Designing a minibinder against a Streptomyces ALF repeat-containing protein

Target, an ALF repeat-containing protein (possibly one domain of it): MLAVLADKNSGEIVREAARKALDGTPEDMRRFLDHGLSVARLTDDRLRASRLASAGGPTVKEMAREALRGSEEDLRRFLDEGQHFARLTDYRISVTRIGGAGGPEAKAKVKAGANAGKK

Starting binder, 69 residues: SFAEKVDRIFLFAVRSGNPAVEDKTLADLQKLSKDPGLSKKQREQAEEYSLALEPTIPNLKAQIALDNQ

The two are predicted to dock like this:
């Protein structure tokens, strides 16, 4: 129980469920560790994906939506790895559109300017 | 904002620990995802949260059934 609460990667649903189990009986804590924790983790993962889809650029949004329709394994893979690829892709799209040329030499004043340079 | 509203609705449902509340919330999100009075972005946000919520309901029901044994 304390390890779950100390893990900074635990989401808000996991933490709330863990605190509730700590306020319960030893049986409540055992049930949480045996299956309630996995349910709470899945809920947190789905919430994270929905927030990424809502706040992200077009590639992040599309990949988050696909992950939400896929298996829980697909969702975990998106959260751990795919979202970073999607952000880089959206950064490239953003740089290209801001530069107006549509090419790889677009000026990058929006996101850190990977190919466009700035100074 | 609409994004904050659907996020709050999702959190309320999952925090309730009540499958009836989750079922109602899912129906509400699905209705919003098809509401022509909303923007495309808003309908997509509601759909995303409905996709997120839907699998949690059978898992919660199964957990409650095990807890009652």
């Amino acid at each position: 129980m304390l390890a779950v609460l100390a893990d900074k990667n635990s989401g808000e649903i996991v933490r709330e469920a863990a605190r509730k189990a700590l306020d319960g009986t030893p049986e409540d804590m055992r049930r949480f560790l045996d299956h309630g924790l996995s349910v709470a983790r899945l809920t947190d993962d789905r919430l994270r994906a929905s927030r990424l889809a809502s706040a992200g650029g077009p590639t992040v949004k599309e990949m988050a939506r696909e992950a939400l329709r896929g298996s829980e394994e697909d969702l975990r893979r998106f959260l751990d790895e795919g979202q970073h690829f999607a952000r880089l892709t959206d950064y490239r799209i953003s740089v290209t559109r801001i530069g107006g040329a549509g090419g790889p030499e677009a000026k990058a004043k929006v996101k850190a300017g990977a190919n466009a340079g700035k100074k | 904002s609409f994004a904050e509203k659907v996020d709050r609705i999702f959190l309320f449902a999952v925090r309730s620990g009540n499958p009836a509340v989750e079922d109602k919330t899912l129906a509400d999100l699905q209705k919003l995802s098809k509401d022509p009075g909303l923007s495309k972005k808003q309908r997509e946000q509601a759909e995303e949260y409905s996709l997120a919520l839907e699998p949690t309901i059978p898992n919660l029901k199964a957990q409650i059934a095990l807890d009652n044994q």

The site was largely helical and rich in arginine. Binder helix 3 ran from target H35, past V39, T43 and R46, to a basic cluster of K61, R65 and R69. Binder helix 1 lay against target T43 and L47 and formed salt bridges with target R51, E12 and E16.

The structures and all effects on binding were computed predictions, presumably reasonable guesses, and none was measured. Each mutant was built on and compared with the best design so far, called the parent. All replacements were in the binder.

1. Scoring of Q45→R/E47→D placed its predicted binding far below the parent's. Q45 had hydrogen-bonded to target S54, and E47 had paired with target R65 and R69. The mutant could not be placed reliably. An extra positive charge near the basic cluster, a shorter acid, or both may have been responsible.

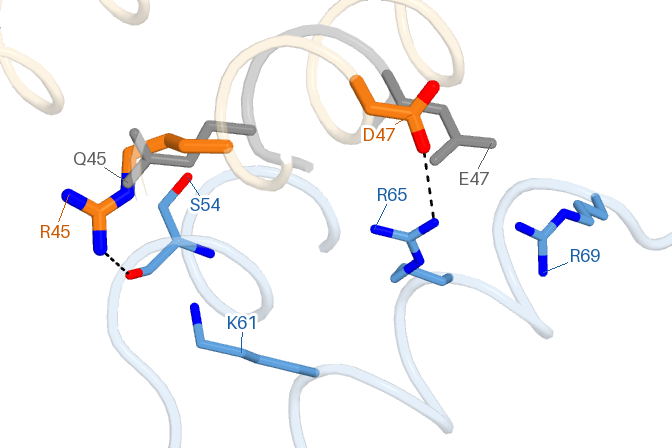
Q45→R/E47→D beside target S54, K61, R65 and R69, with old side chains gray, new ones orange and target residues blue. These views use one predicted model apiece and draw its polar contacts as dashes; the discussion ignores those that don't recur across predictions.

2. P55→G likely made a tighter binder, and the mutant became the parent. Proline had rested on target R46, whereas glycine only grazed target L42 and R46, and some contacts with target K61 and S50 disappeared. The contacts did not explain the gain; removing a proline may have relieved strain in helix 3.

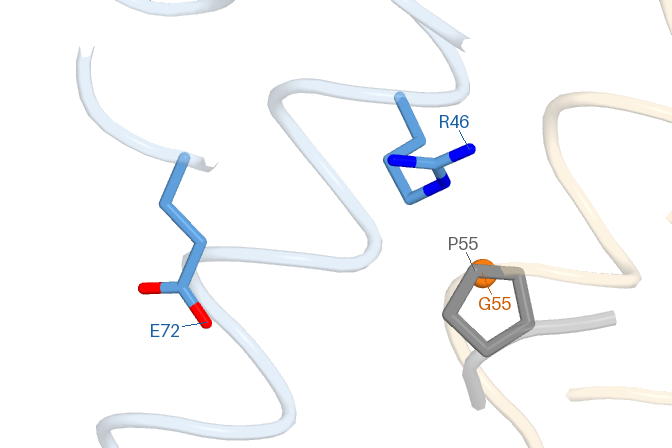
P55→G beside target R46 and E72.

3. What L11→A/L66→V produced was much weaker predicted binding, with no dependable placement. L66 had lain on target H35, while L11 had only brushed target E12, I13, L47 and R51. Both replacements removed nonpolar bulk, which could have mattered to the interface or to the binder's own fold.

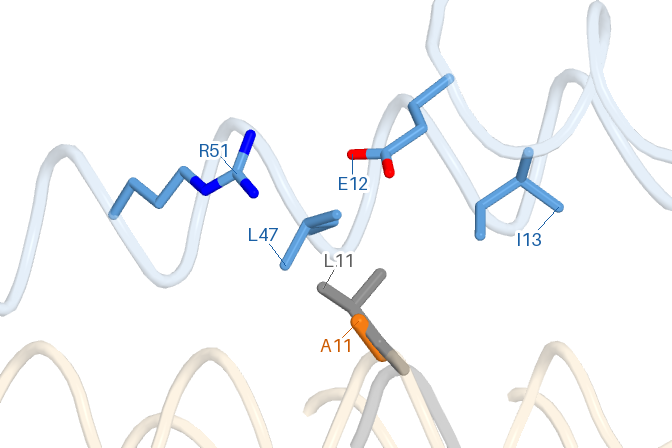
L11→A beside target E12, I13, L47 and R51.

4. Predicted affinity after T56→V/D67→P stood above the parent's, and both replacements were kept. Valine, shaped like threonine but with a methyl for the hydroxyl, retained the contact with target T43 and added target L42. Proline gave up D67's contact with target R31, and the earlier contacts with target K61 and S50 returned. This pair alone could not assign the credit.

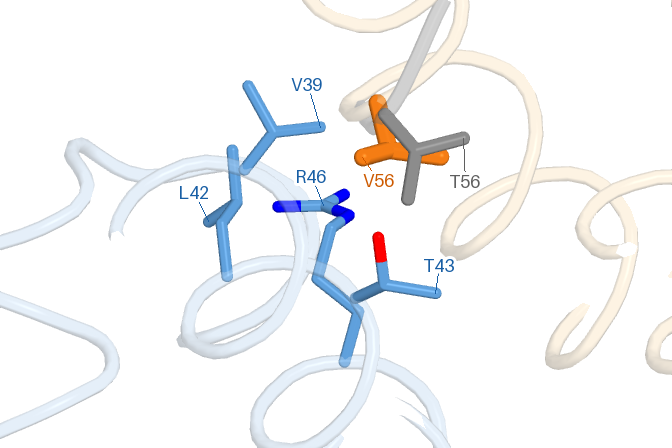
T56→V beside target V39, L42, T43 and R46.

5. Scoring placed E48→F above the parent in predicted binding, and it was carried forward. The glutamate had formed salt bridges with target K61 and R65; the ring instead lay against both, as well as target S50 and A53. Lysine and arginine have long hydrocarbon stems, and a phenyl ring fitted against them was apparently worth more than the charge pairs.

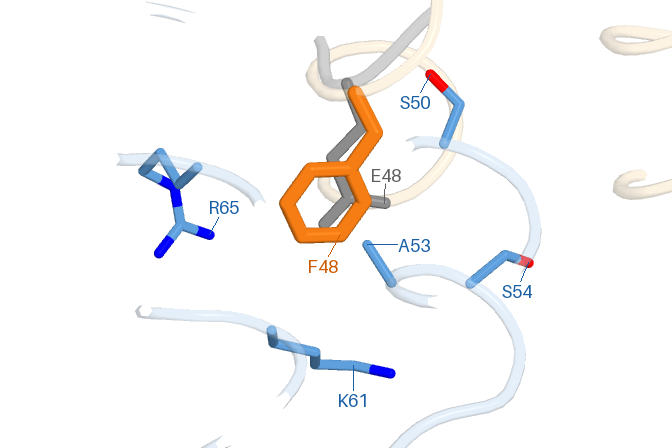
E48→F beside target S50, A53, S54, K61 and R65.

6. R15→I/L60→V/Q63→E was predicted to make a far looser binder. I15 touched target I13 and E16 but could not reproduce arginine's salt bridges to target E12 and E16. V60 scarcely reached target V39, and E63 left that valine for target H35. Lost charge pairing and lost packing were both plausible causes.

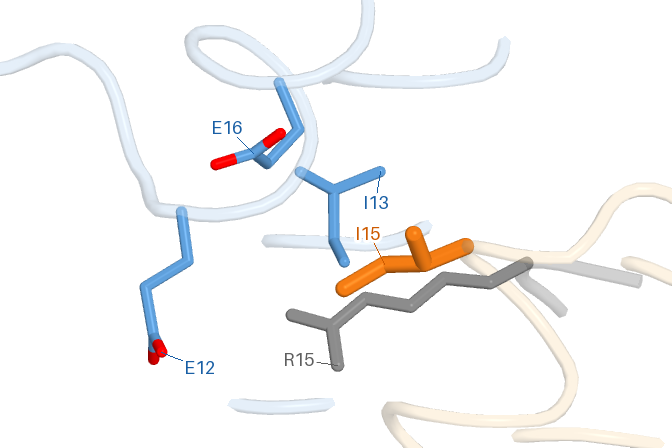
R15→I beside target E12, I13 and E16.

7. V56→T produced much weaker modelled binding. Threonine still met target T43 but no longer target L42. This reversal isolated position 56 and suggested that a methyl suited the neighbouring leucine much better than a hydroxyl, which is costly to bury without a partner.

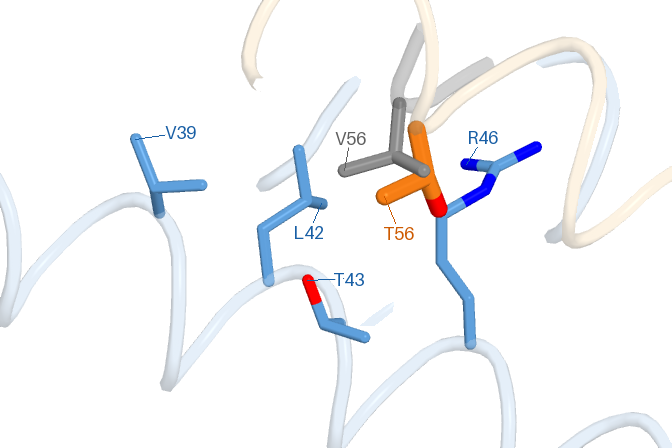
V56→T beside target V39, L42, T43 and R46.

8. Computed affinity after K41→E/Q45→V/P67→D stood above the parent's, and all three were adopted. V45 traded a hydrogen bond to target S54 for packing against it, the restored D67 formed a salt bridge with target R31, and E41 just grazed target S54. The added negative charge may have suited this basic surface, though no replacement was tested alone.

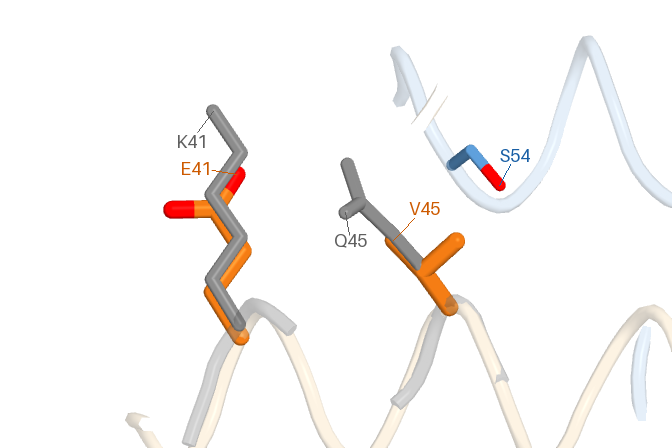
Q45→V/K41→E beside target S54.

9. Scoring put F12→G/V45→R/F48→K far below the parent in expected binding, and no reliable complex emerged. Two positive side chains replaced nonpolar ones that had lain on target S54 and the basic cluster, so repulsion was plausible. F12 had made no consistent target contact, but glycine there might have destabilized helix 1.

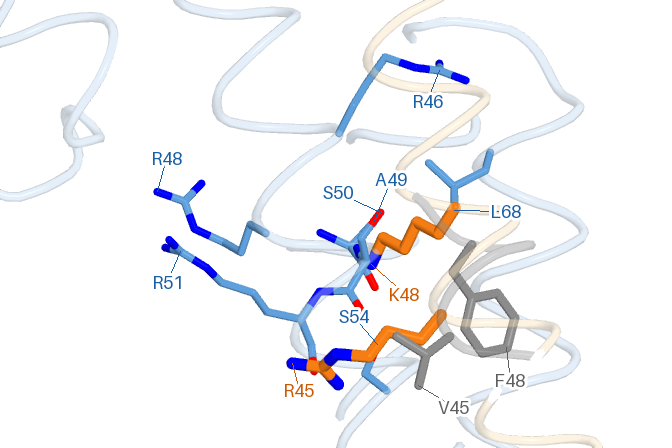
F48→K/V45→R laid onto the parent's pose, near target R46, S50, R51, S54 and L68.

10. G55→Y/L66→H/D67→Q was modelled as neither tighter nor looser, so the parent stayed. Y55 leaned on target R46, H66 kept the contact with target H35, and Q67 exchanged the salt bridge to target R31 for a backbone hydrogen bond. Binder L51 and A52 lost their backbone hydrogen bonds to target R46. Gains and losses may have cancelled, and glycine did not appear essential at 55.

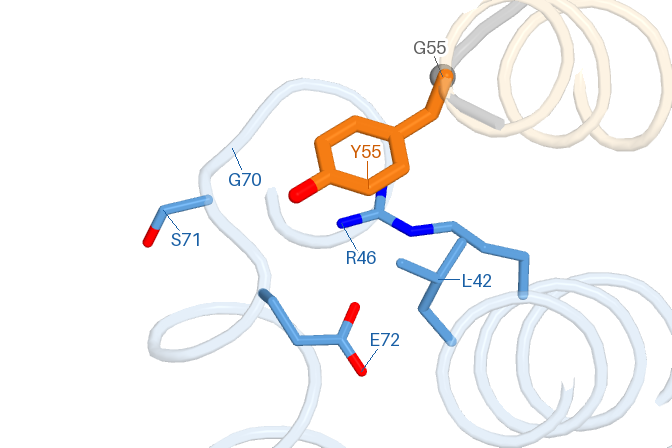
G55→Y beside target L42, R46, G70, S71 and E72.

11. What V56→T produced in the current parent was, again, much weaker predicted binding. Contact with target L42 vanished while that with target T43 remained, reinforcing the case for a nonpolar side chain here.

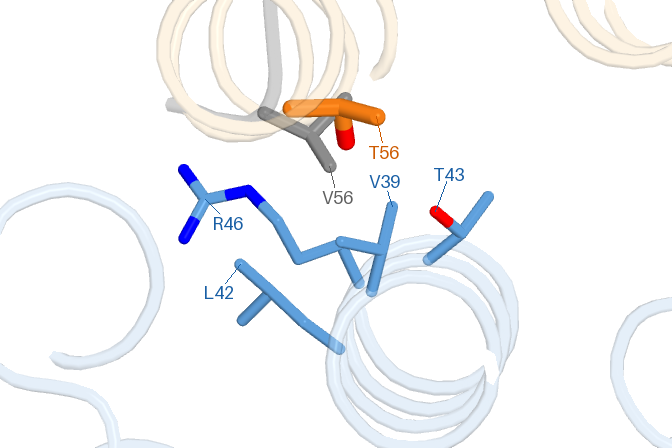
V56→T beside target V39, L42, T43 and R46.

12. Expected affinity after V14→M/R15→Y/V56→D stood far below the parent's, and the mutant's placement was uncertain. Aspartate put a charge where valine had met target L42, tyrosine removed the charge that paired with target E12 and E16, and methionine lengthened the side chain facing target T43. Any of these could have contributed.

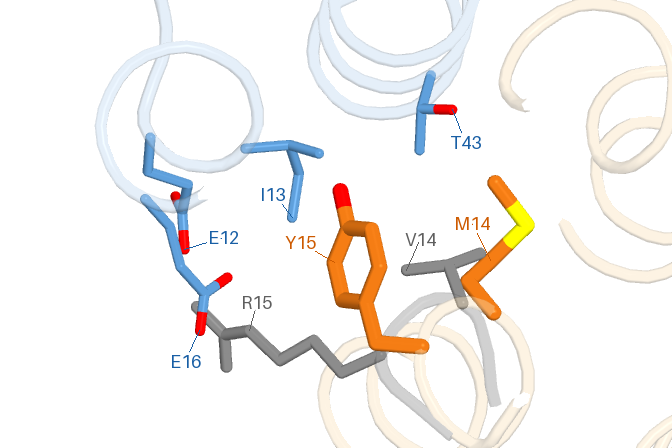
R15→Y/V14→M laid onto the parent's pose, near target E12, I13, E16 and T43.

13. Scoring of E41→K/F48→E/V56→T placed its predicted binding below the parent's. All three restored starting residues: E48 recovered its salt bridges to target K61 and R65, T56 lost target L42, and K41 made no lasting contact. The drop was smaller than for V56→T alone, so the effects did not seem simply additive.

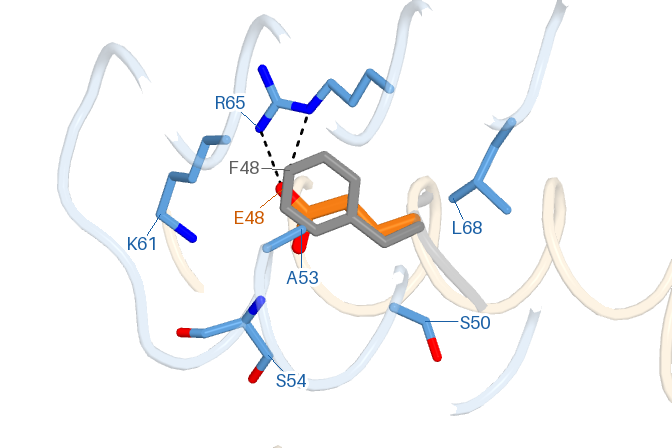
F48→E beside target S50, A53, S54, K61, R65 and L68.

14. D7→T was predicted to make a far looser binder. The aspartate had paired with target R51, whereas neutral threonine only skimmed target R46 and L47. As a lone replacement, it pointed to that salt bridge as an anchor for helix 1.

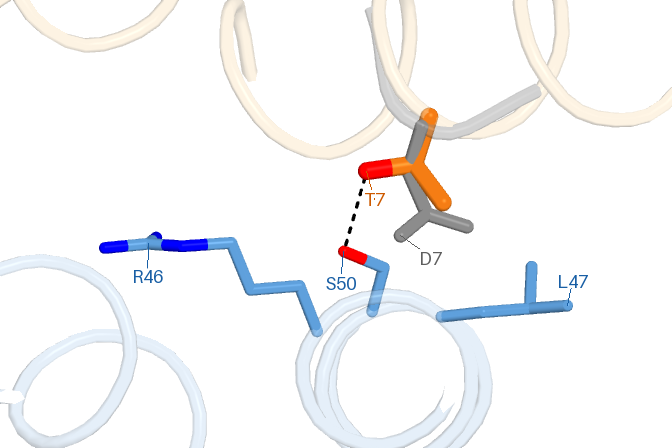
D7→T with the parent laid onto the mutant's pose, near target R46, L47 and S50.

15. F48→Y/A52→V produced much weaker computed binding. Y48 kept most of the ring's packing and hydrogen-bonded to target R65, and V52 kept alanine's contacts with target R46, so the local contacts explained little. Elsewhere, binder F10, E44 and N59 lost target T43, K61 and V39 respectively, hinting that added bulk shifted the binder.

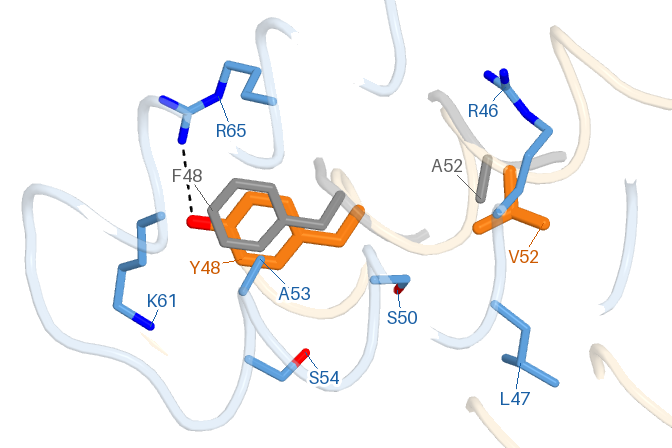
F48→Y/A52→V beside target R46, S50, A53, K61 and R65.

16. Modelled affinity after D7→K/A52→I stood far below the parent's, with no trustworthy arrangement of the complex. Lysine reversed the charge facing target R51, and isoleucine may have crowded the spot where alanine had sat against target R46. Their shares could not be separated.

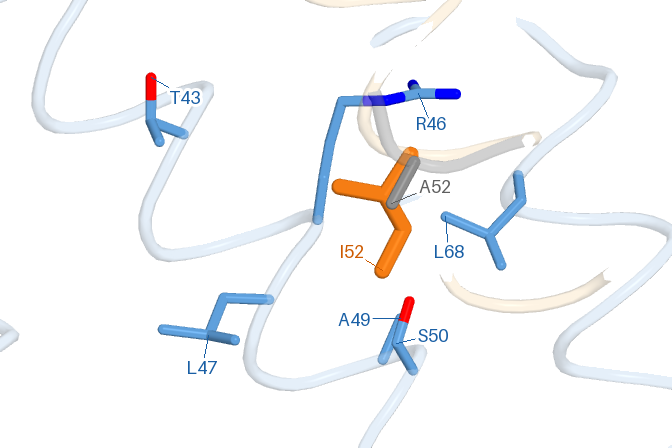
A52→I laid onto the parent's pose, near target T43, R46, L47 and S50.

17. Scoring placed F48→W/L66→Q/D67→E far below the parent in predicted binding. W48 covered much the same patch as phenylalanine and Q66 added a hydrogen bond to target H35, but E67 lost the salt bridge to target R31. Binder V45 and V56 also came away from target S54 and L42, perhaps because the larger ring displaced helix 3.

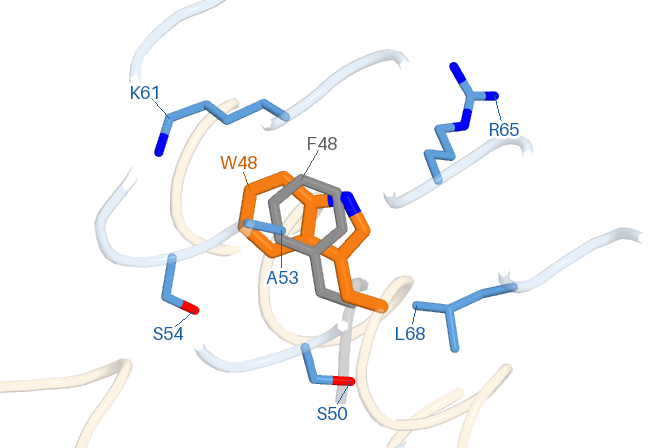
F48→W beside target S50, A53, S54, K61, R65 and L68.

The best design was mutant 8, which differed from the start by K41→E/Q45→V/E48→F/P55→G/T56→V. It was predicted to bind far better than the starting binder, with a confidently modelled interface.

Final binder: SFAEKVDRIFLFAVRSGNPAVEDKTLADLQKLSKDPGLSKEQREVAEFYSLALEGVIPNLKAQIALDNQ

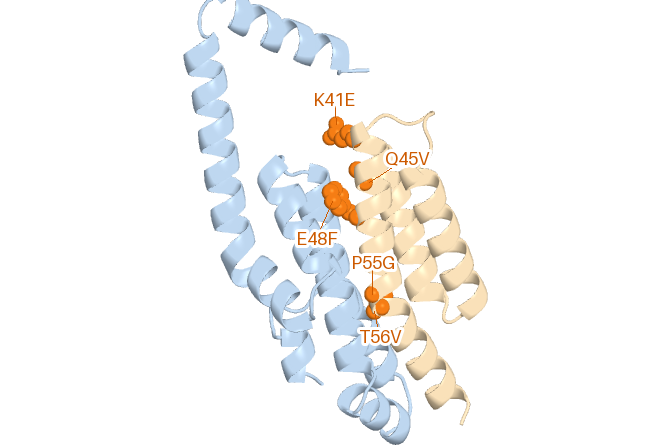
The final complex, with the target pale blue, the binder pale orange and side chains that differ from the start as orange spheres.

The predictions favored nonpolar packing along helix 3, flanked by charge pairs. Single replacements gave the firmest evidence: valine at binder position 56 against target L42 and T43, phenylalanine at 48 against target S50, A53, K61 and R65, aspartate at 7 opposite target R51, and glycine over proline at 55. Combined replacements gave less direct support for binder R15 facing target E12 and E16, binder E47 facing target R65 and R69, binder V45 on target S54, and binder D67 paired with target R31.

The predictions disfavored a polar side chain at binder position 56 and loss of the acid at 7. Positive charge at 45 or 48, side chains larger than phenylalanine at 48, and branched residues at 52 also looked worth avoiding, although each was tried only alongside other replacements.